# Mutations at the interface of an antibody Fv and a HicB-like antitoxin

The starting design was an antibody Fv set against a bacterial protein containing a HicB-like antitoxin domain, with both its heavy chain (HC) and light chain (LC) touching the target. All structures and binding outcomes described here were predicted by computation, and none came from an assay.

Target sequence: MLKNLDRVKVVLKNGEDGYILAECPSIPGCRSQGKTRAEAITNIREAAELCLDVRRGEGWPLFEEPHTPIDPRADVIELEL

Starting design: VH: QVQLQESGPGLVKPSETLSLTCTVSGFSMTKYYVHWVRQAPGKGLEWLGVIFGSRGTTYNTPFTSRLTISVDTSKNQFSLKLSSVTAADTAVYYCARDFYGSLDHWGQGTLVTVSS VL: EIVLTQSPDFQSVTPKEKVTITCRASQSVHSLLHWYQQKPDQSPKLLIKHTKYLDSGIPSRFSGSGSGTDFTLTINSLEAEDAATYYCQQSLGFTWTFGQGTKLEIK

Predicted structure:
Amino acid sequence: MLKNLDRVKVVLKNGEDGYILAECPSIPGCRSQGKTRAEAITNIREAAELCLDVRRGEGWPLFEEPHTPIDPRADVIELEL
Amino acid sequence: QVQLQESGPGLVKPSETLSLTCTVSGFSMTKYYVHWVRQAPGKGLEWLGVIFGSRGTTYNTPFTSRLTISVDTSKNQFSLKLSSVTAADTAVYYCARDFYGSLDHWGQGTLVTVSS
Amino acid sequence: EIVLTQSPDFQSVTPKEKVTITCRASQSVHSLLHWYQQKPDQSPKLLIKHTKYLDSGIPSRFSGSGSGTDFTLTINSLEAEDAATYYCQQSLGFTWTFGQGTKLEIK
Repeated sequence: MLKNLDRVKVVLKNGEDGYILAECPSIPGCRSQGKTRAEAITNIREAAELCLDVRRGEGWPLFEEPHTPIDPRADVIELEL
Repeated sequence: QVQLQESGPGLVKPSETLSLTCTVSGFSMTKYYVHWVRQAPGKGLEWLGVIFGSRGTTYNTPFTSRLTISVDTSKNQFSLKLSSVTAADTAVYYCARDFYGSLDHWGQGTLVTVSS
Repeated sequence: EIVLTQSPDFQSVTPKEKVTITCRASQSVHSLLHWYQQKPDQSPKLLIKHTKYLDSGIPSRFSGSGSGTDFTLTINSLEAEDAATYYCQQSLGFTWTFGQGTKLEIK
């Protein structure tokens, strides 16, 4: 059976300790970090998959509309899950 | 079966470093995060910080200069070090597992008293 | 810092009554608000996660509601074993906070 891919936005920013912070605004509480931008992207994908597995298992909506608009100047990528 | 257990000295002298360990079992230390929370006698819960496996740490703002949280996966242990302690650091210290934003399992807590 | 303010600080209640405890956040935490119960000399216990979802094994007399900045924990028919201190906690972003607690005693 073909798997439908979901696309989510990931917001990246510099953390205080030199880490790159990452979060998914459409998945509440989905956040991670990495020492590099590439590592943060790898880690947020894993975090997003875990968060969605939890939401699916609990019967919650998989995604929620972000309550705060994403800053248009933010470092944002799209991630296929 | 998820378990967390705090351990360390119950008494620490002022200006010294408080050092605790949290031994864990029943879950993947690379998949779930562990937080430290403390509670002064008769007071509420105070979040101290979190470690994201080997990916970094975040500390509550008042503790950024004094707190170190680390992990040793070979020993199934998380560690907390708080330097330059005073009587205000007297508290029960808990470690707790983060499951998607909530702390679903807690250790029993360990009382640390800062006194001469 | 996101400040969580609970009301009331203390409540003395009769068994079988409905009890309502509120938590107000200084800024929106969306649905990322959780409730804990702590009995004397015990570790906190997760009751409600993500505003309204009961943790496994929690009795159905507990419920949660709210969104954004205003949240409510309800005990629909209080039992004597519910005497405890209750805390809300937010998990927005990378820095977490707890409310100051609400102590519930049985008359």

Residues are numbered sequentially along each chain, not by an antibody scheme.

Target Arg31, on a strand, formed a salt bridge with HC Asp98 and lay against LC Phe94 and Trp96 of CDR-L3. CDR-H3 reached the helix bearing target Val54, while CDR-H2 sat beside target Gln33. CDR-L1 and CDR-L2 met the target loops carrying Pro28, Trp60 and His67. Each variant was compared with the template, the best design up to that point.

## HC Arg55Gly

HC Arg55, in CDR-H2, formed a salt bridge with target Glu46, rested against Asn43 and made a backbone hydrogen bond to Gln33. With glycine in its place, predicted affinity increased, and the mutation was kept.

The glycine only grazed target Tyr19, but its neighbors HC Gly56 and Thr57 gained backbone hydrogen bonds to target Gln33 and Asp17, respectively. HC Tyr33 also reached target Arg31. Glycine's flexibility may have let the loop settle into a position worth more than the lost salt bridge.

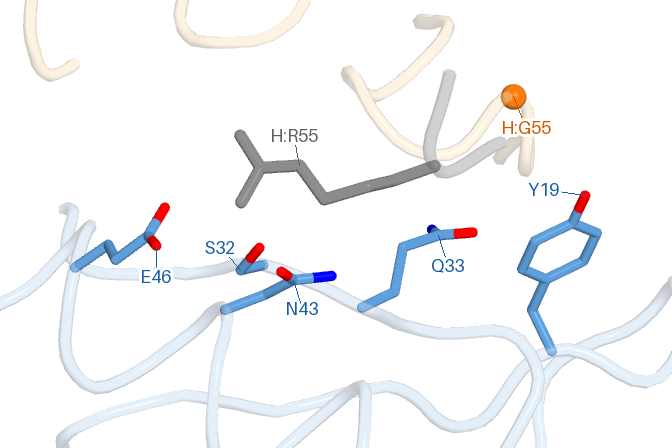
HC Arg55Gly, with the old residue in gray, the new one in orange, and target residues including Tyr19, Gln33, Asn43 and Glu46 in blue. Here and below, any dashes link polar atoms that lie close in one sampled model; the text counts only contacts that most of the models share.

## LC His30Asp

In CDR-L1, LC His30 lay against target Pro66 and His67 and hydrogen-bonded to the target backbone at Glu65 and His67. The aspartate variant came out ahead in the prediction and became the template.

Aspartate retained the bond to the backbone of target His67, and LC Leu32 regained a contact with target Gly29. A compact carboxylate is a good acceptor for backbone amides, which may explain its fit to this loop.

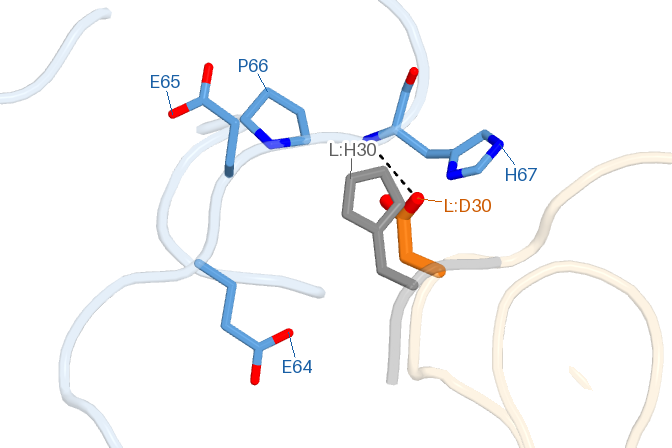
LC His30Asp beside target Glu64, Glu65, Pro66 and His67.

## LC Tyr53Val and LC Trp96Arg

LC Tyr53 in CDR-L2 rested on target Trp60, while LC Trp96 in CDR-L3 only brushed target Arg31. With valine and arginine at these positions, the variant was predicted to bind much more weakly and was set aside.

Valine still touched target Trp60, but arginine found no lasting partner, and contacts with target Asp17, Gly29 and His67 were lost elsewhere. A positive charge near target Arg31 was a plausible liability, although the two mutations' effects could not be separated.

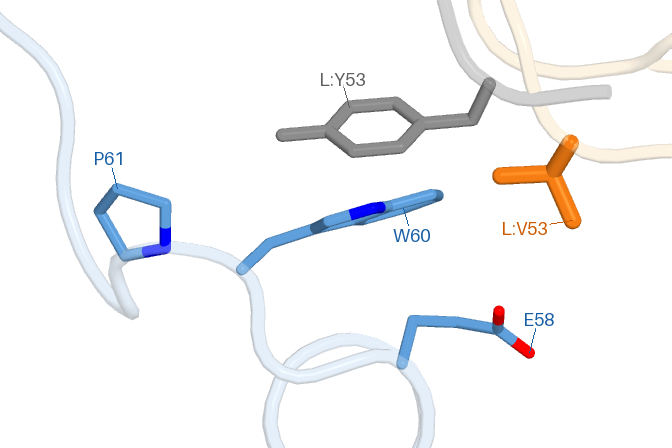
LC Tyr53Val beside target Glu58, Trp60 and Pro61.

## HC Tyr100Arg

HC Tyr100, in CDR-H3, nestled among target Pro28, Gly29, Cys51, Val54, Arg55 and Trp60, hydrogen-bonding to target Arg55 and the Pro28 backbone. Mutation to arginine was computed to be strongly unfavorable, so the template stood.

The variant could not be placed reliably on the target, leaving its contacts unknown. A flexible, charged side chain was probably a poor substitute for a ring on this largely nonpolar patch.

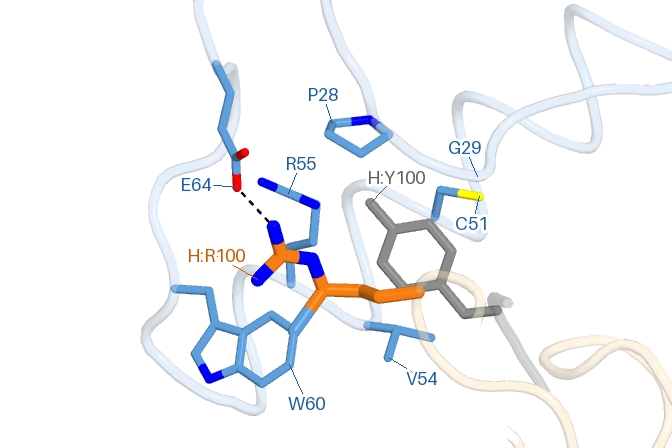
HC Tyr100Arg with target Pro28, Cys51, Val54, Arg55 and Trp60.

## LC Leu32Ile

LC Leu32, in CDR-L1, touched target Pro28 and Gly29. Predicted affinity was lower with isoleucine, and leucine stayed.

Isoleucine reached only target Pro28. The two side chains are equal in size and similarly hydrophobic, so the cost probably came from shape, as isoleucine branches closer to the backbone.

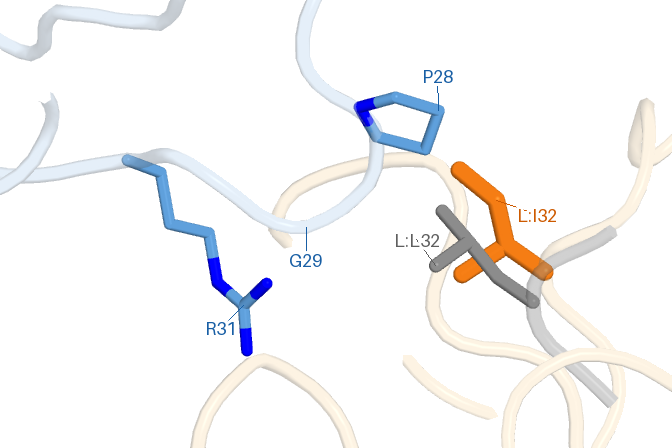
LC Leu32Ile beside target Pro28, Gly29 and Arg31.

## HC Phe99Tyr

HC Phe99, in CDR-H3, leaned on target Val54. The tyrosine variant came out behind in the prediction and was dropped.

The ring still met target Val54, but HC Thr57, HC Tyr100 and LC Ser28 lost contacts with target Asp17, Gly29 and His67, respectively. Accommodating the added hydroxyl may have shifted the Fv on the target.

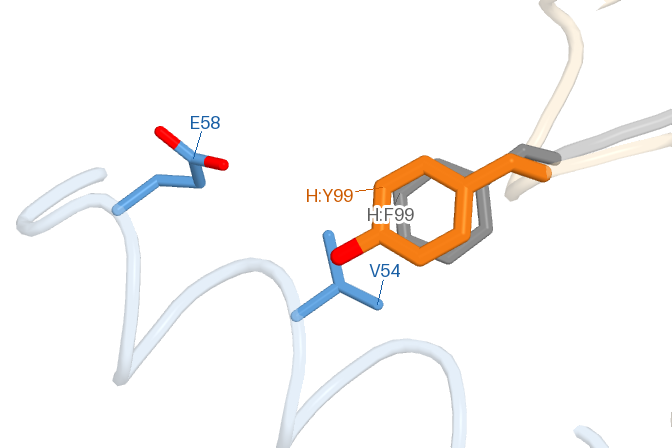
HC Phe99Tyr beside target Val54 and Glu58.

## HC Tyr100Trp

HC Tyr100 still spanned the target's Pro28 loop and Val54 helix, with hydrogen bonds to both. The tryptophan variant was predicted to bind more tightly and became the template.

Tryptophan gave up those bonds and lay along the helix, against target Ala47, Leu50, Cys51 and Val54. LC His50 gained a contact with target Pro28, while LC Leu32 lost its contact with target Gly29. Covering the nonpolar face of the helix apparently mattered more than tyrosine's hydrogen bonds.

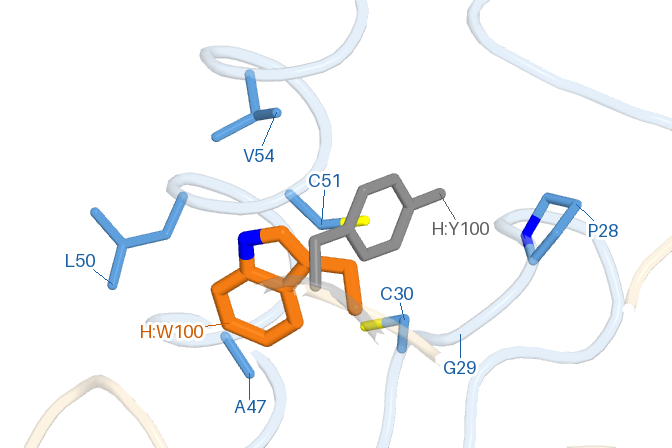
HC Tyr100Trp with target Pro28, Ala47, Leu50, Cys51 and Val54.

## HC Tyr33Glu and HC Trp100Phe

HC Tyr33, in CDR-H1, hydrogen-bonded to the backbone of target Arg31, and HC Trp100 covered the target helix. When they became glutamate and phenylalanine, predicted affinity increased, and both mutations were carried forward.

Phenylalanine kept target Leu50, Cys51 and Val54 within reach, while glutamate made only glancing contact with target Arg31. LC Phe94 lost its contact with target Ala22. Either smaller side chain may have eased the fit, but the contacts did not explain the gain, and neither mutation could be credited alone.

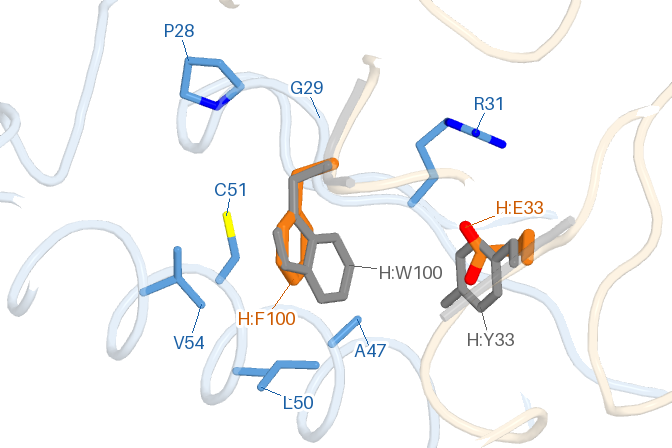
HC Trp100Phe and HC Tyr33Glu with target Arg31, Leu50, Cys51 and Val54.

## HC Gly101Leu

HC Gly101, in CDR-H3, scarcely reached target Gly29. Leucine here was computed to be highly unfavorable and was not retained.

The new side chain pressed against target Gly29 and Arg31, but HC Lys31 and Tyr32 parted from target Leu50, and HC Phe52 from target Ser32. The added bulk probably acted as a wedge, making local contacts while lifting neighboring loops away.

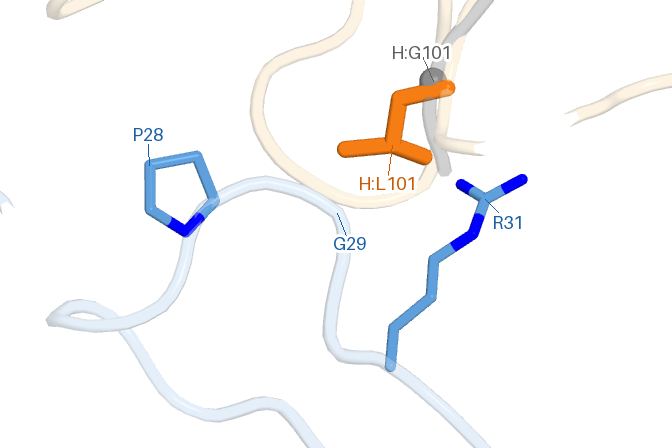
HC Gly101Leu beside target Pro28, Gly29 and Arg31.

## LC Leu32Ile and LC Trp96Arg

In this template, LC Leu32 touched target Pro28 and LC Trp96 lay against target Arg31. The variant with isoleucine and arginine came out far behind in the prediction, and neither mutation was kept.

Isoleucine preserved the contact with target Pro28, but LC Arg96 sat close to target Arg31, and CDR-H1 lost touch with target Leu50. Charge repulsion was a likely contributor. However, LC Trp96Arg was never tested alone, and isoleucine had already been unfavorable in an earlier prediction.

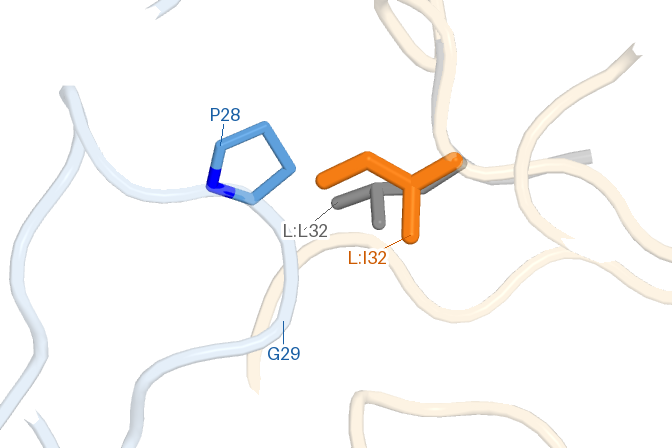
LC Leu32Ile beside target Pro28 and Gly29.

## HC Phe52Arg

HC Phe52, in CDR-H2, lay across target Arg31, Ser32 and Gln33. Predicted affinity decreased sharply with arginine, so phenylalanine remained.

Arginine touched and hydrogen-bonded to target Gln33 but no longer covered the other two residues. The new bond seemingly could not repay the loss of a flat ring over the strand, especially with another positive charge near target Arg31.

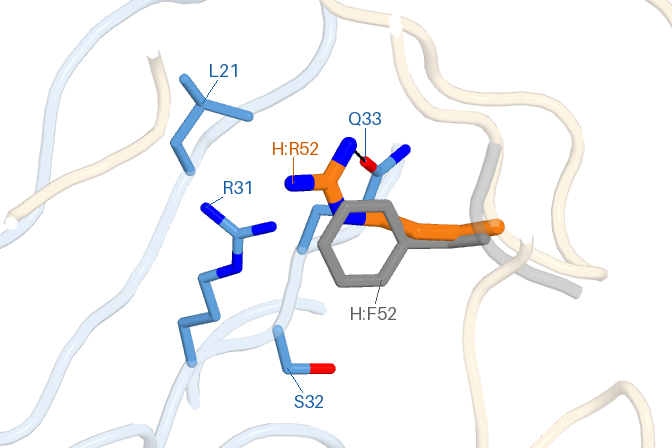
HC Phe52Arg with target Leu21, Arg31, Ser32 and Gln33.

## LC Leu32Phe

LC Leu32, resting on target Pro28, was next changed to phenylalanine. Predicted affinity was much lower, and the template was retained.

The ring still met target Pro28, and the HC gained contacts with target Glu16, Gly29 and Arg31. However, LC Ser28 let go of target His67, and HC Tyr32 of target Leu50. Together with the isoleucine result, this rearrangement suggested a site fitted to leucine's shape.

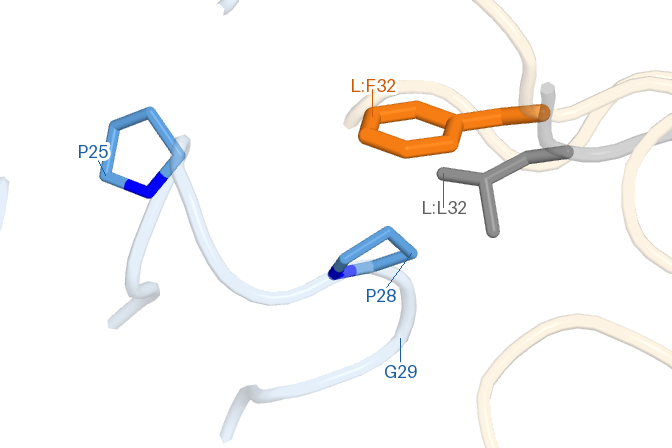
LC Leu32Phe beside target Pro25, Pro28 and Gly29.

## HC Ser54Tyr and LC Gly93Ile

HC Ser54 in CDR-H2 and LC Gly93 in CDR-L3 made backbone hydrogen bonds to target Tyr19 and Arg31, respectively. The variant carrying tyrosine and isoleucine was predicted to bind far more weakly and was discarded.

Both backbone bonds survived, and tyrosine added packing and a hydrogen bond with target Asn43. Meanwhile, LC Ser28 lost its bond to target His67, and LC Phe94 its contact with target Glu23. Replacing glycine with a branched residue may have strained CDR-L3, but either mutation could have been responsible.

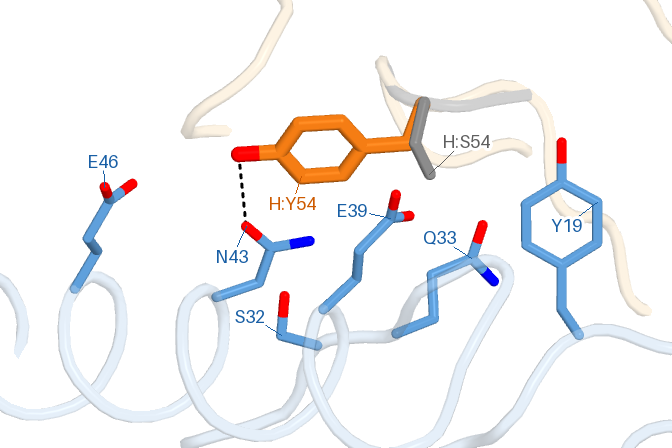
HC Ser54Tyr with target Tyr19, Gln33 and Asn43.

## HC Glu33Gln

HC Glu33, in marginal contact with target Arg31, was exchanged for its neutral counterpart, glutamine. Predicted affinity was essentially unchanged, and the template kept glutamate.

Glutamine made no persistent contact with the target. The negative charge at this position therefore seemed to contribute little, despite the nearby target arginine.

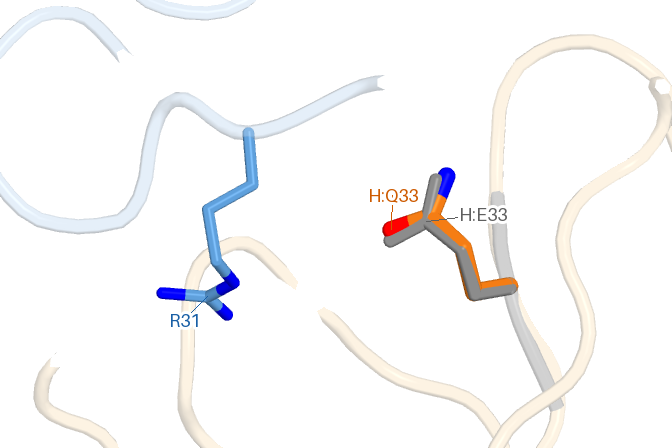
HC Glu33Gln beside target Arg31.

## LC Asp30Ser

LC Asp30 now lay against target Pro66 and His67 and hydrogen-bonded to the latter's backbone. Serine was computed to be unfavorable, so aspartate stayed.

Serine preserved the interactions with target His67 but missed Pro66, and LC Ser28 no longer rested against target His67. Since aspartate outranked both the larger histidine and the smaller serine, its charge, its length or both probably suited this loop.

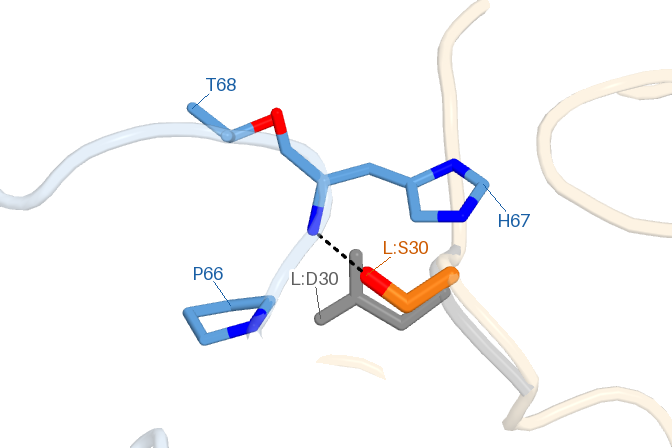
LC Asp30Ser beside target Pro66, His67 and Thr68.

## HC Tyr33Glu, Arg55Gly and Tyr100Phe with LC His30Asp

The best design of the series carried these four mutations. Its predicted affinity was far higher than that of the starting design, and its interface was modelled with confidence.

Final design: VH: QVQLQESGPGLVKPSETLSLTCTVSGFSMTKYEVHWVRQAPGKGLEWLGVIFGSGGTTYNTPFTSRLTISVDTSKNQFSLKLSSVTAADTAVYYCARDFFGSLDHWGQGTLVTVSS VL: EIVLTQSPDFQSVTPKEKVTITCRASQSVDSLLHWYQQKPDQSPKLLIKHTKYLDSGIPSRFSGSGSGTDFTLTINSLEAEDAATYYCQQSLGFTWTFGQGTKLEIK

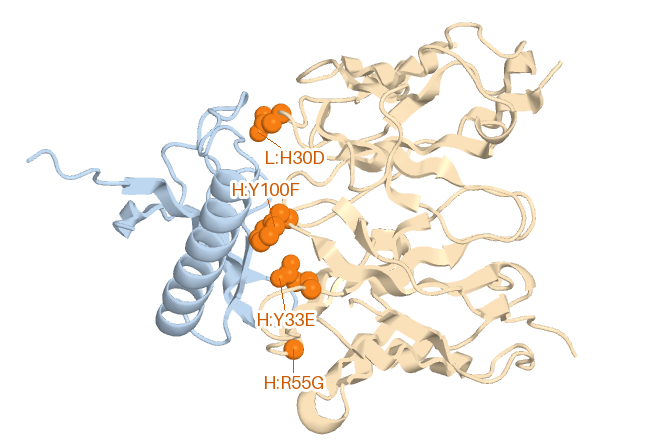
The final complex, with the target in pale blue, the binder in pale orange and the side chains that differ from the start as orange spheres.

Against this target, the predictions favored nonpolar rings on the helix bearing Leu50, Cys51 and Val54: phenylalanine at HC 99, and phenylalanine or tryptophan at HC 100. Around target Arg31, the best design kept the HC Asp98 salt bridge and an aromatic surround of HC Phe52, LC Phe94 and LC Trp96, although HC Asp98 and LC Phe94 were never varied. Along the target loops, the predictions favored aspartate at LC 30 against target Pro66 and His67, and leucine at LC 32 against target Pro28, with LC His50 and Tyr53 covering target Trp60.

Glycine was preferred at HC 55 and HC 101, while HC 33 accepted glutamate or glutamine. The predictions argued against arginine in place of interface aromatics, a hydroxyl on the HC 99 ring, a reshaped side chain at LC 32, and added bulk at HC 101 or at HC 54 and LC 93 together, even when that bulk made new contacts.